Mutating a minibinder against a bacterial SH3 domain-containing protein

The target was a dipeptidyl-peptidase SH3 domain-containing protein from Alphaproteobacteria, possibly a single domain of it: MSASPHYPIPTGQLSLSGPIARPEPGTLPIRGDVAHIALSDRFLVPHYVVPTIMEVAASAAPVYLAMDRESDVILTLEPGATFEALDVTSNWVWGCCGPEGPSGYVARDAFAG

The starting design was a minibinder of 68 residues: SRNFLDKLSRKERKEFLKARAIESGFDVGNPKKFREQLREMLNYGDGEAPSEKRKQRLLEELMDTILQ

Let us begin with the site. On the target, it took in the loop from Pro19 to Asp33 and the stretch from Ser40 to Pro46, which led into a strand bearing His47 and Tyr48. The binder laid its N-terminal loop along that strand and brought three helices and their connecting loops against the neighbouring surface.

All structures were computed, and each mutation's effect was inferred from those predictions rather than measured. Every variant was built on the running best and compared with it, and its mutations were kept only if it took over that role.

Variant 1. With L17F, predicted binding was much weaker. Leu17, in the binder's first helix, had only grazed the target's Leu44, Val45 and Tyr48. The phenylalanine pressed against target Leu44 and Pro46, but binder Phe4 lost its packing with target Tyr48. The ring probably needed more room than was available and disturbed its neighbours.

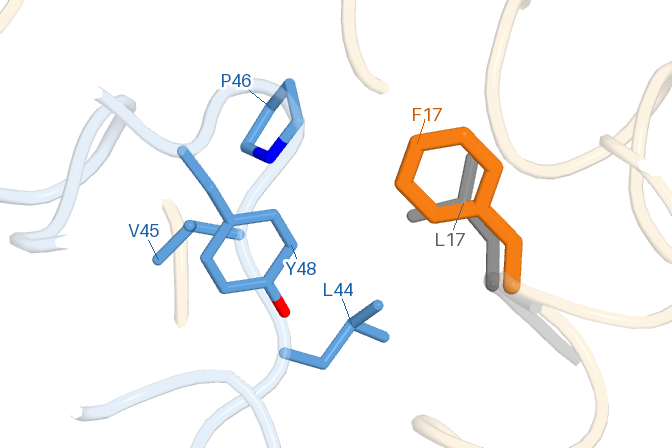
L17F near target Leu44, Val45, Pro46 and Tyr48, with the old side chain gray, the new one orange and target residues blue. Dashes in these pictures mark polar contacts in a single prediction; only those that persist from model to model count as bonds in the text.

Variant 2. L5A left predicted binding essentially unchanged. In the binder's N-terminal loop, Leu5 had rested on target Tyr48, whereas alanine made no lasting contact. Binder Asn3 lost its hydrogen bond to the Tyr48 backbone, while binder Arg13 gained one to the backbone of target Pro46. The leucine seemed dispensable, though it stayed in the running best.

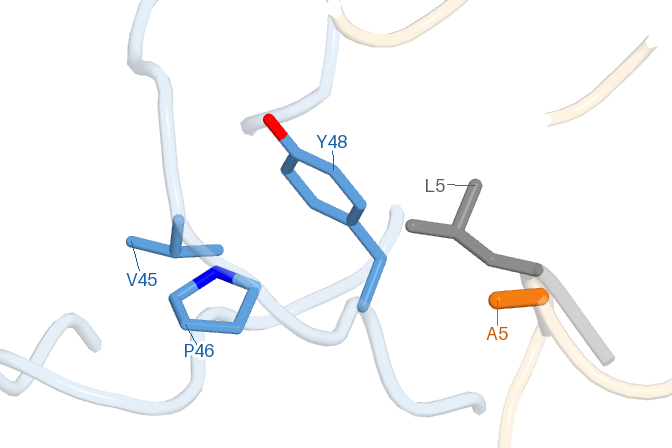
L5A beside target Val45, Pro46 and Tyr48.

Variant 3. N3L improved predicted binding and became the running best. Binder Asn3 had hydrogen-bonded to the backbone of target Pro46 and Tyr48. Leucine gave up those bonds but still leaned on target His47, and binder Arg2 gained a backbone hydrogen bond with target Val50. Better pairing of the binder's tail with the strand may have outweighed the loss.

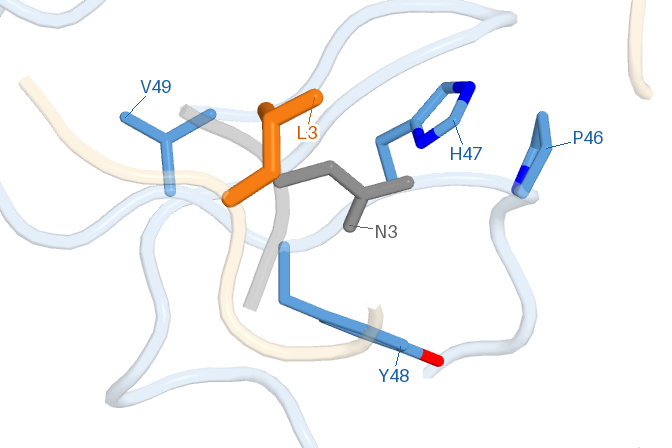
N3L beside target Pro46, His47, Tyr48 and Val49.

Variant 4. L3N and E48G together gave higher predicted affinity, and this became the running best. Binder Asn3 recovered its former hydrogen bonds. In the loop after the second helix, binder Gly48 only brushed target Met67, as the glutamate had, but its neighbour Gly47 now formed a backbone hydrogen bond with Met67. Notice that restoring Asn3 left E48G as the sole difference from the start, which this variant also surpassed. Glycine's flexibility plausibly let the loop settle against the target.

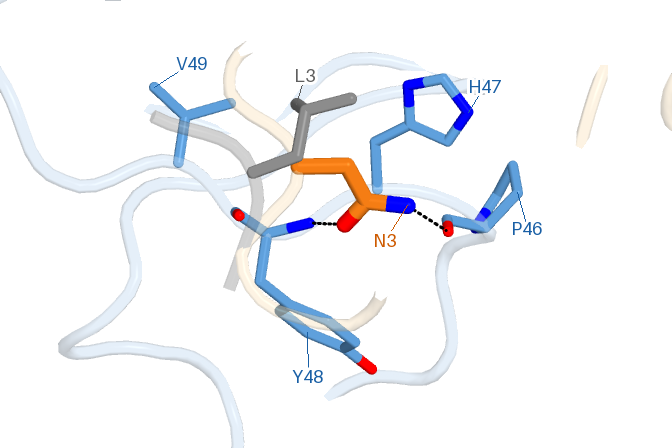
The L3N reversion beside target Pro46, His47, Tyr48 and Val49.

Variant 5. G47A with R54E made no appreciable difference to predicted binding. Binder position 47 traded its bond with target Met67 for packing against target Ala66 and Tyr105. In the third helix, reversing the charge of binder Arg54 removed a salt bridge to target Asp33. Either these interactions mattered little or the changes offset each other, and neither mutation was kept.

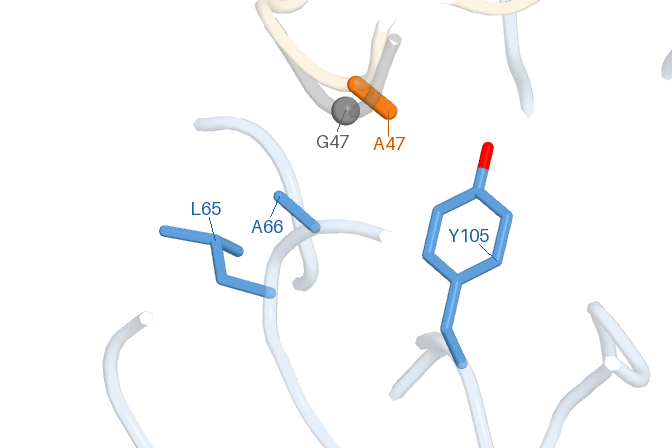
G47A near target Leu65, Ala66 and Tyr105.

Variant 6. After E23D, predicted affinity was about the same. Both acidic side chains, in the binder's first helix, made only glancing contact with target Ile20, so shortening the residue presumably cost little and offered little.

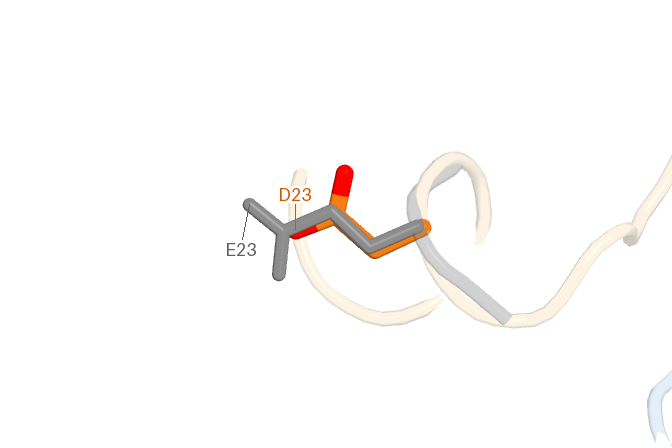
E23D, with no target residue close enough to be drawn.

Variant 7. F26L reduced predicted binding. Phe26, in the loop after the binder's first helix, had lain against target Pro19 and Leu44, whereas leucine met target Ile20 instead. Binder Ser24 lost its backbone hydrogen bond with Ile20, and the salt bridge to target Asp33 went too. A flat ring apparently bridged the proline and leucine better than a smaller, branched side chain.

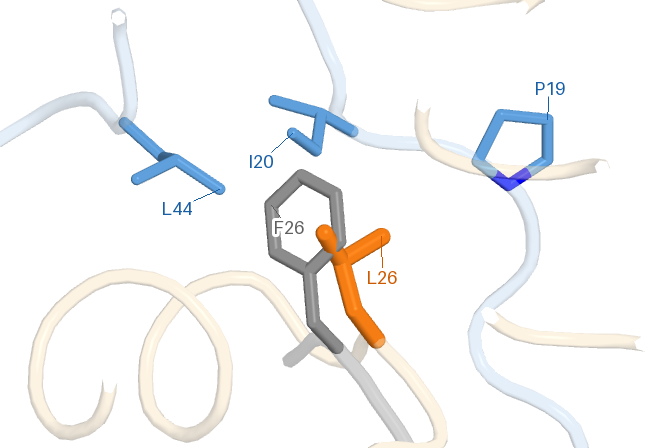
F26L among target Pro19, Ile20 and Leu44.

Variant 8. Predicted binding was weaker with S24P and Y44F. Proline, which has no backbone amide hydrogen, lost the bond from binder position 24 to target Ile20 and touched target Leu16 instead. In the binder's loop, Phe44 kept much of the tyrosine's packing, including target Arg22, Pro25, Ile30 and Arg31. Lacking the hydroxyl, it lost the hydrogen bond to the target's Pro23 backbone, though it gained a backbone bond with target Gly32. Either mutation could have been responsible.

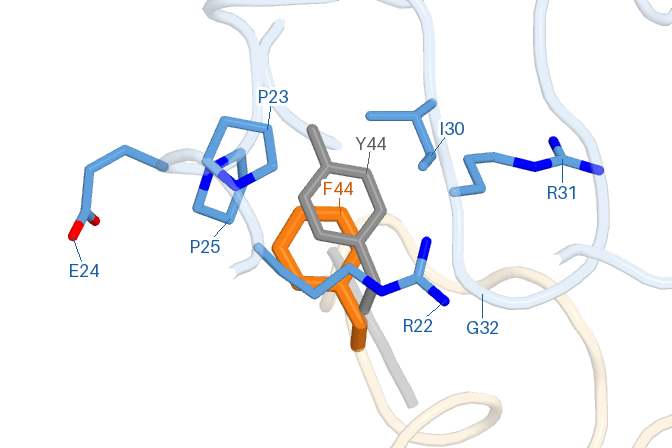
Y44F amid target Arg22, Pro23, Glu24, Pro25, Ile30, Arg31 and Gly32.

Variant 9. Combining F16L and R54Y lowered predicted affinity. Phe16, in the binder's first helix, had sat against target Tyr48, which leucine scarcely reached. Binder Tyr54 replaced the salt bridge with faint contacts to target Asp33 and His47. Since variant 5 had tolerated losing that bridge, we might suspect the missing Phe16 ring, but the mutations were not separated.

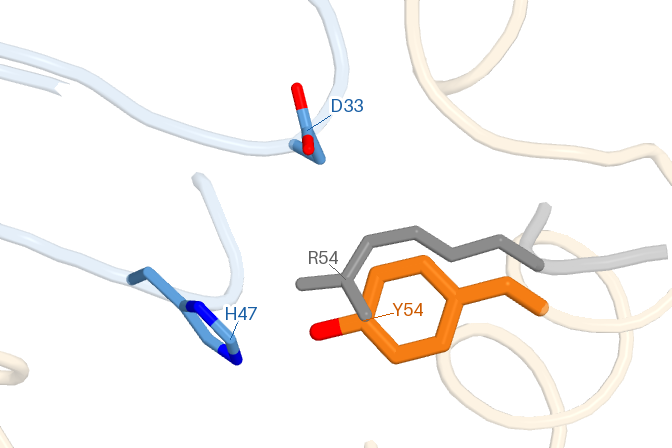
R54Y near target Asp33 and His47.

Variant 10. F26N weakened predicted binding. The binder's asparagine lost target Pro19 and only skimmed target Leu44, while binder Arg20 came away from target Asp41. A small polar amide was probably a poor cover for this nonpolar patch.

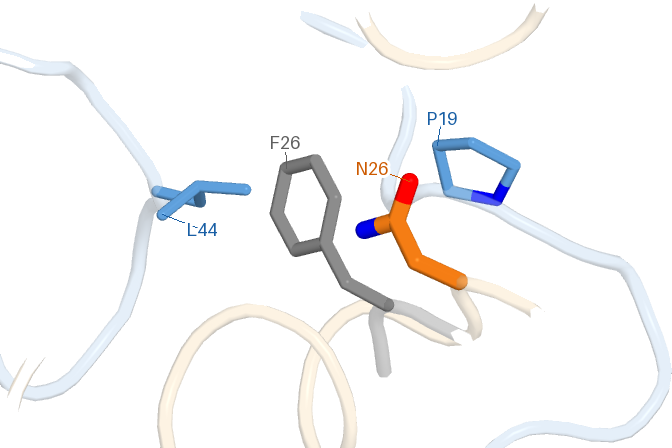
F26N near target Pro19 and Leu44.

Variant 11. With L42N, predicted affinity was far lower. Leu42, in the binder's second helix, had made only light contact with target Gly32, Asp33 and Pro46, and asparagine just grazed target Arg22. Yet the interface shifted widely. Binder Arg20 left target Asp41 and Leu44, binder Tyr44 lost its bond to target Pro23, and binder Ala21, Phe34 and Leu62 now met Leu44. The leucine may have supported the fold that positioned these residues.

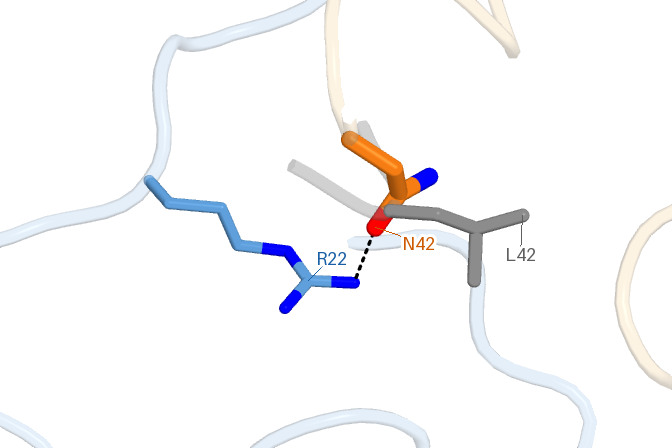
L42N near target Arg22, with the old binder laid onto the new pose.

Variant 12. F26W reduced predicted binding sharply. Tryptophan still lay against target Pro19 and Leu44, but binder Met41 lost Leu44, binder Arg20 lost target Asp41, and binder Ser24 lost its bond to target Ile20. The larger ring may have pushed its neighbours away. Taken with leucine and asparagine, this suggested a site fitted to phenylalanine in both size and shape.

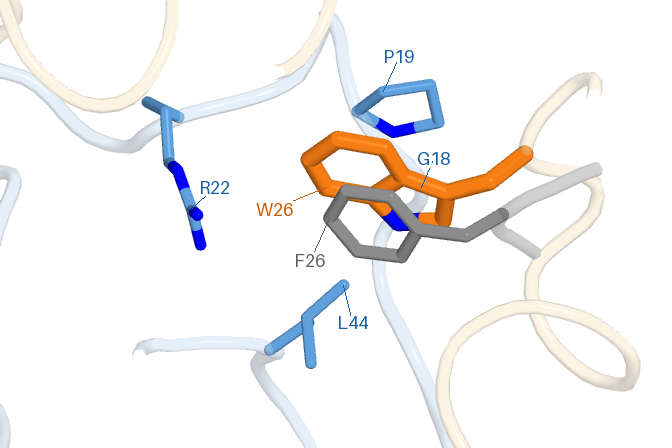
F26W among target Gly18, Pro19, Arg22 and Leu44.

Variant 13. Predicted binding was much weaker after L58I. In the binder's third helix, isoleucine kept the leucine's contact with target Pro46 and added target Asp33. However, binder Arg20 lost target Leu44, and binder Gly47 lost its bond with target Met67. Branching next to the backbone may have upset the helix packing, although the local contacts did not explain so large a drop.

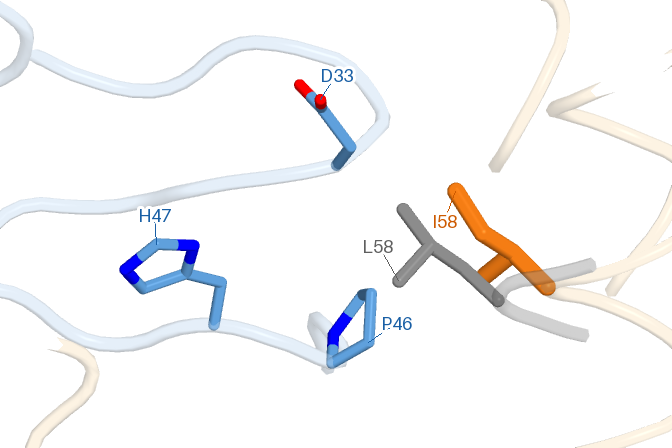
L58I near target Asp33, Pro46 and His47.

Variant 14. S24N made predicted binding stronger and became the running best. The binder's asparagine retained the backbone bond with target Ile20 and added a hydrogen bond to the backbone of target Arg42, probably through the longer reach of its amide. Binder Phe16 also settled against target Ser40, and binder Leu42 against target Asp33, although binder Arg20 gave up its bond to the Ser40 backbone.

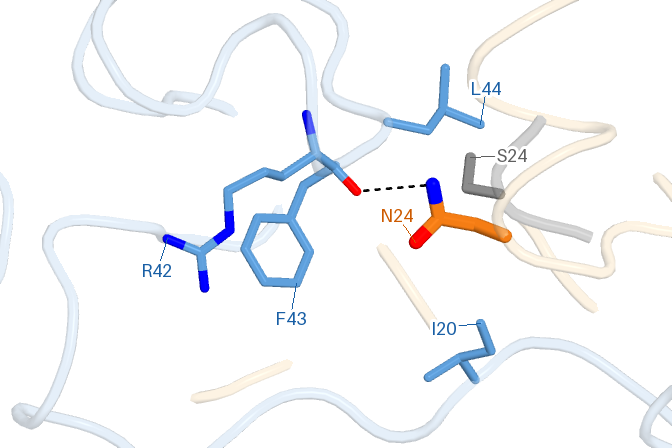
S24N near target Ile20, Arg42, Phe43 and Leu44.

Variant 15. R20L with F26M reduced predicted binding. In the binder's first helix, Leu20 preserved the arginine's packing with target Asp41, Phe43 and Leu44 and added target Arg42. Binder Met26 held target Leu44 but not Pro19, which binder Gln37 also lost. Uncovering Pro19 fitted the pattern of F26L and F26N, but R20L could have contributed.

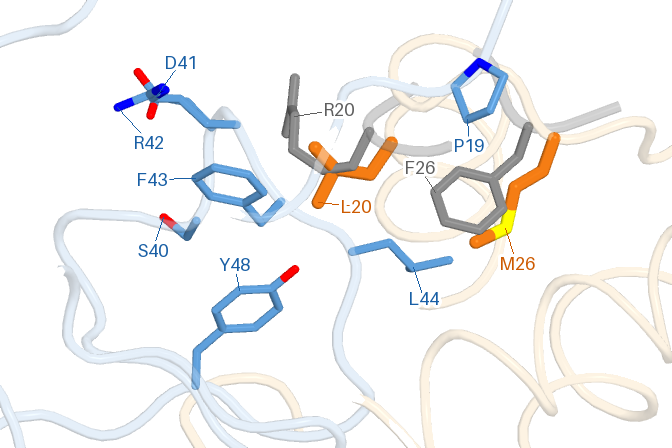
R20L and F26M near target Pro19, Ser40, Asp41, Arg42, Phe43, Leu44 and Tyr48.

Variant 16. N24A lowered predicted affinity. The binder's alanine kept the backbone bond with target Ile20 but lost the hydrogen bond to target Arg42, and binder Leu42 slipped off target Asp33. This mirrored variant 14 and supported the idea that the amide side chain supplied the benefit.

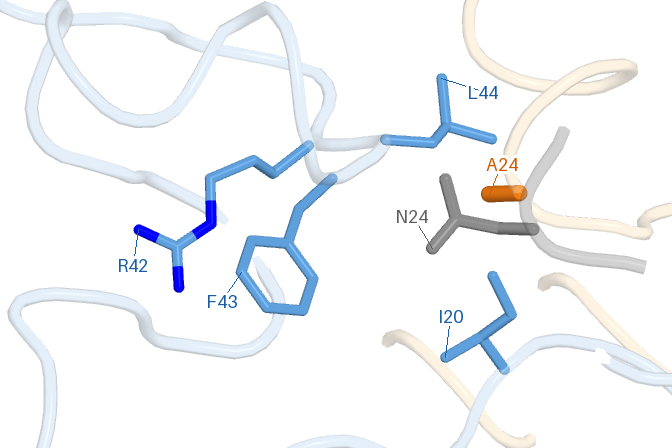
N24A near target Ile20, Arg42, Phe43 and Leu44.

Variant 17. With Q37L and L42Y, both in the binder's second helix, predicted binding was greatly reduced. Leu37 touched target Pro19 just as the glutamine had. Tyr42 kept target Pro46 but exchanged target Asp33 for Gly32, while binder Phe16 lost target Ser40 and binder Leu17 lost target Leu44. Crowding by the tyrosine was plausible, though its effect was not isolated.

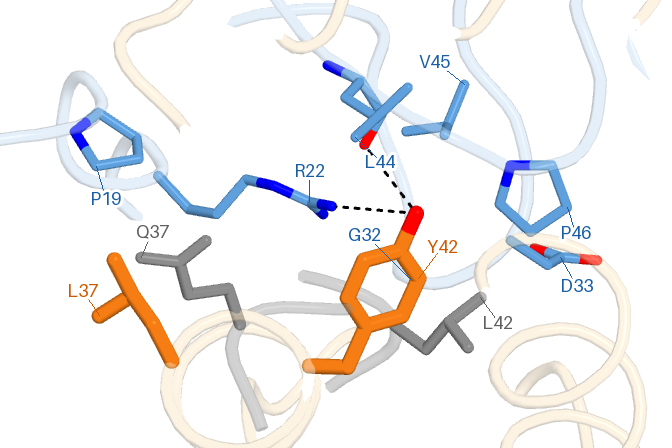
L42Y and Q37L near target Pro19, Arg22, Gly32, Asp33, Leu44, Val45 and Pro46.

Variant 18. A21K gave far lower predicted affinity. Ala21, in the binder's first helix, had sat just within reach of target Leu44, and lysine found no stable partner on the target. Binder Arg20 lost target Asp41 and Phe43, and binder Asn3 lost its bond to target Pro46. A long, charged side chain probably did not fit this tight, nonpolar spot.

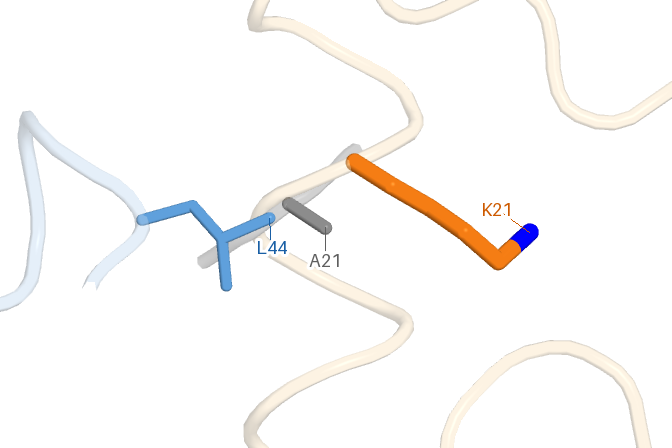
A21K near target Leu44.

The best design overall was therefore variant 14, carrying S24N and E48G. Its modelled interface was confident, and its predicted binding was much stronger than that of the start.

Its sequence was: SRNFLDKLSRKERKEFLKARAIENGFDVGNPKKFREQLREMLNYGDGGAPSEKRKQRLLEELMDTILQ

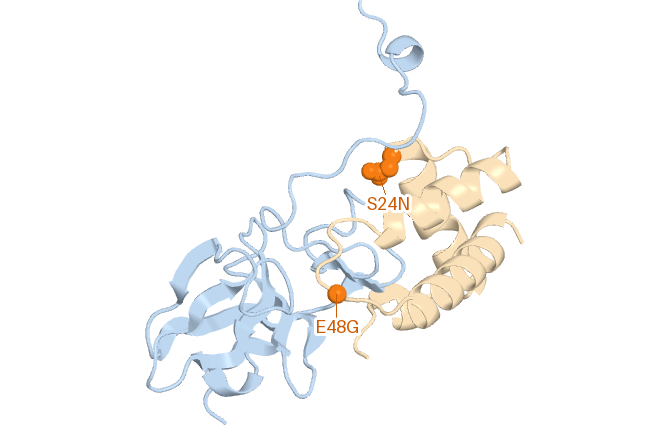
The final complex, with the target pale blue, the binder pale orange and the side chains that differ from the start as orange spheres.

So what did this target want from a binder? The predictions favored closely fitted nonpolar side chains around the target's Pro19, Leu44 and Pro46. On the binder, that meant Phe26, leucines at 17, 42 and 58, and a small Ala21. They also favored hydrogen bonds to the target's exposed backbone, with binder Asn24 reaching target Arg42, and a flexible binder Gly48 beside the loop's contact with target Met67.

Binder residues 2 to 4 followed the target's strand, with Phe4 against its Tyr48. Binder Phe16, Arg20 and Tyr44 also carried the modelled interface, although they were only mutated in pairs with other positions. Binder positions 5 and 23 looked tolerant, as did 47 and 54 when changed together. Above all, the predictions argued against adding bulk at binder positions 17, 21 and 26, or putting a polar residue in place of Phe26 or Leu42, and against assuming that a side chain with little target contact was free to change.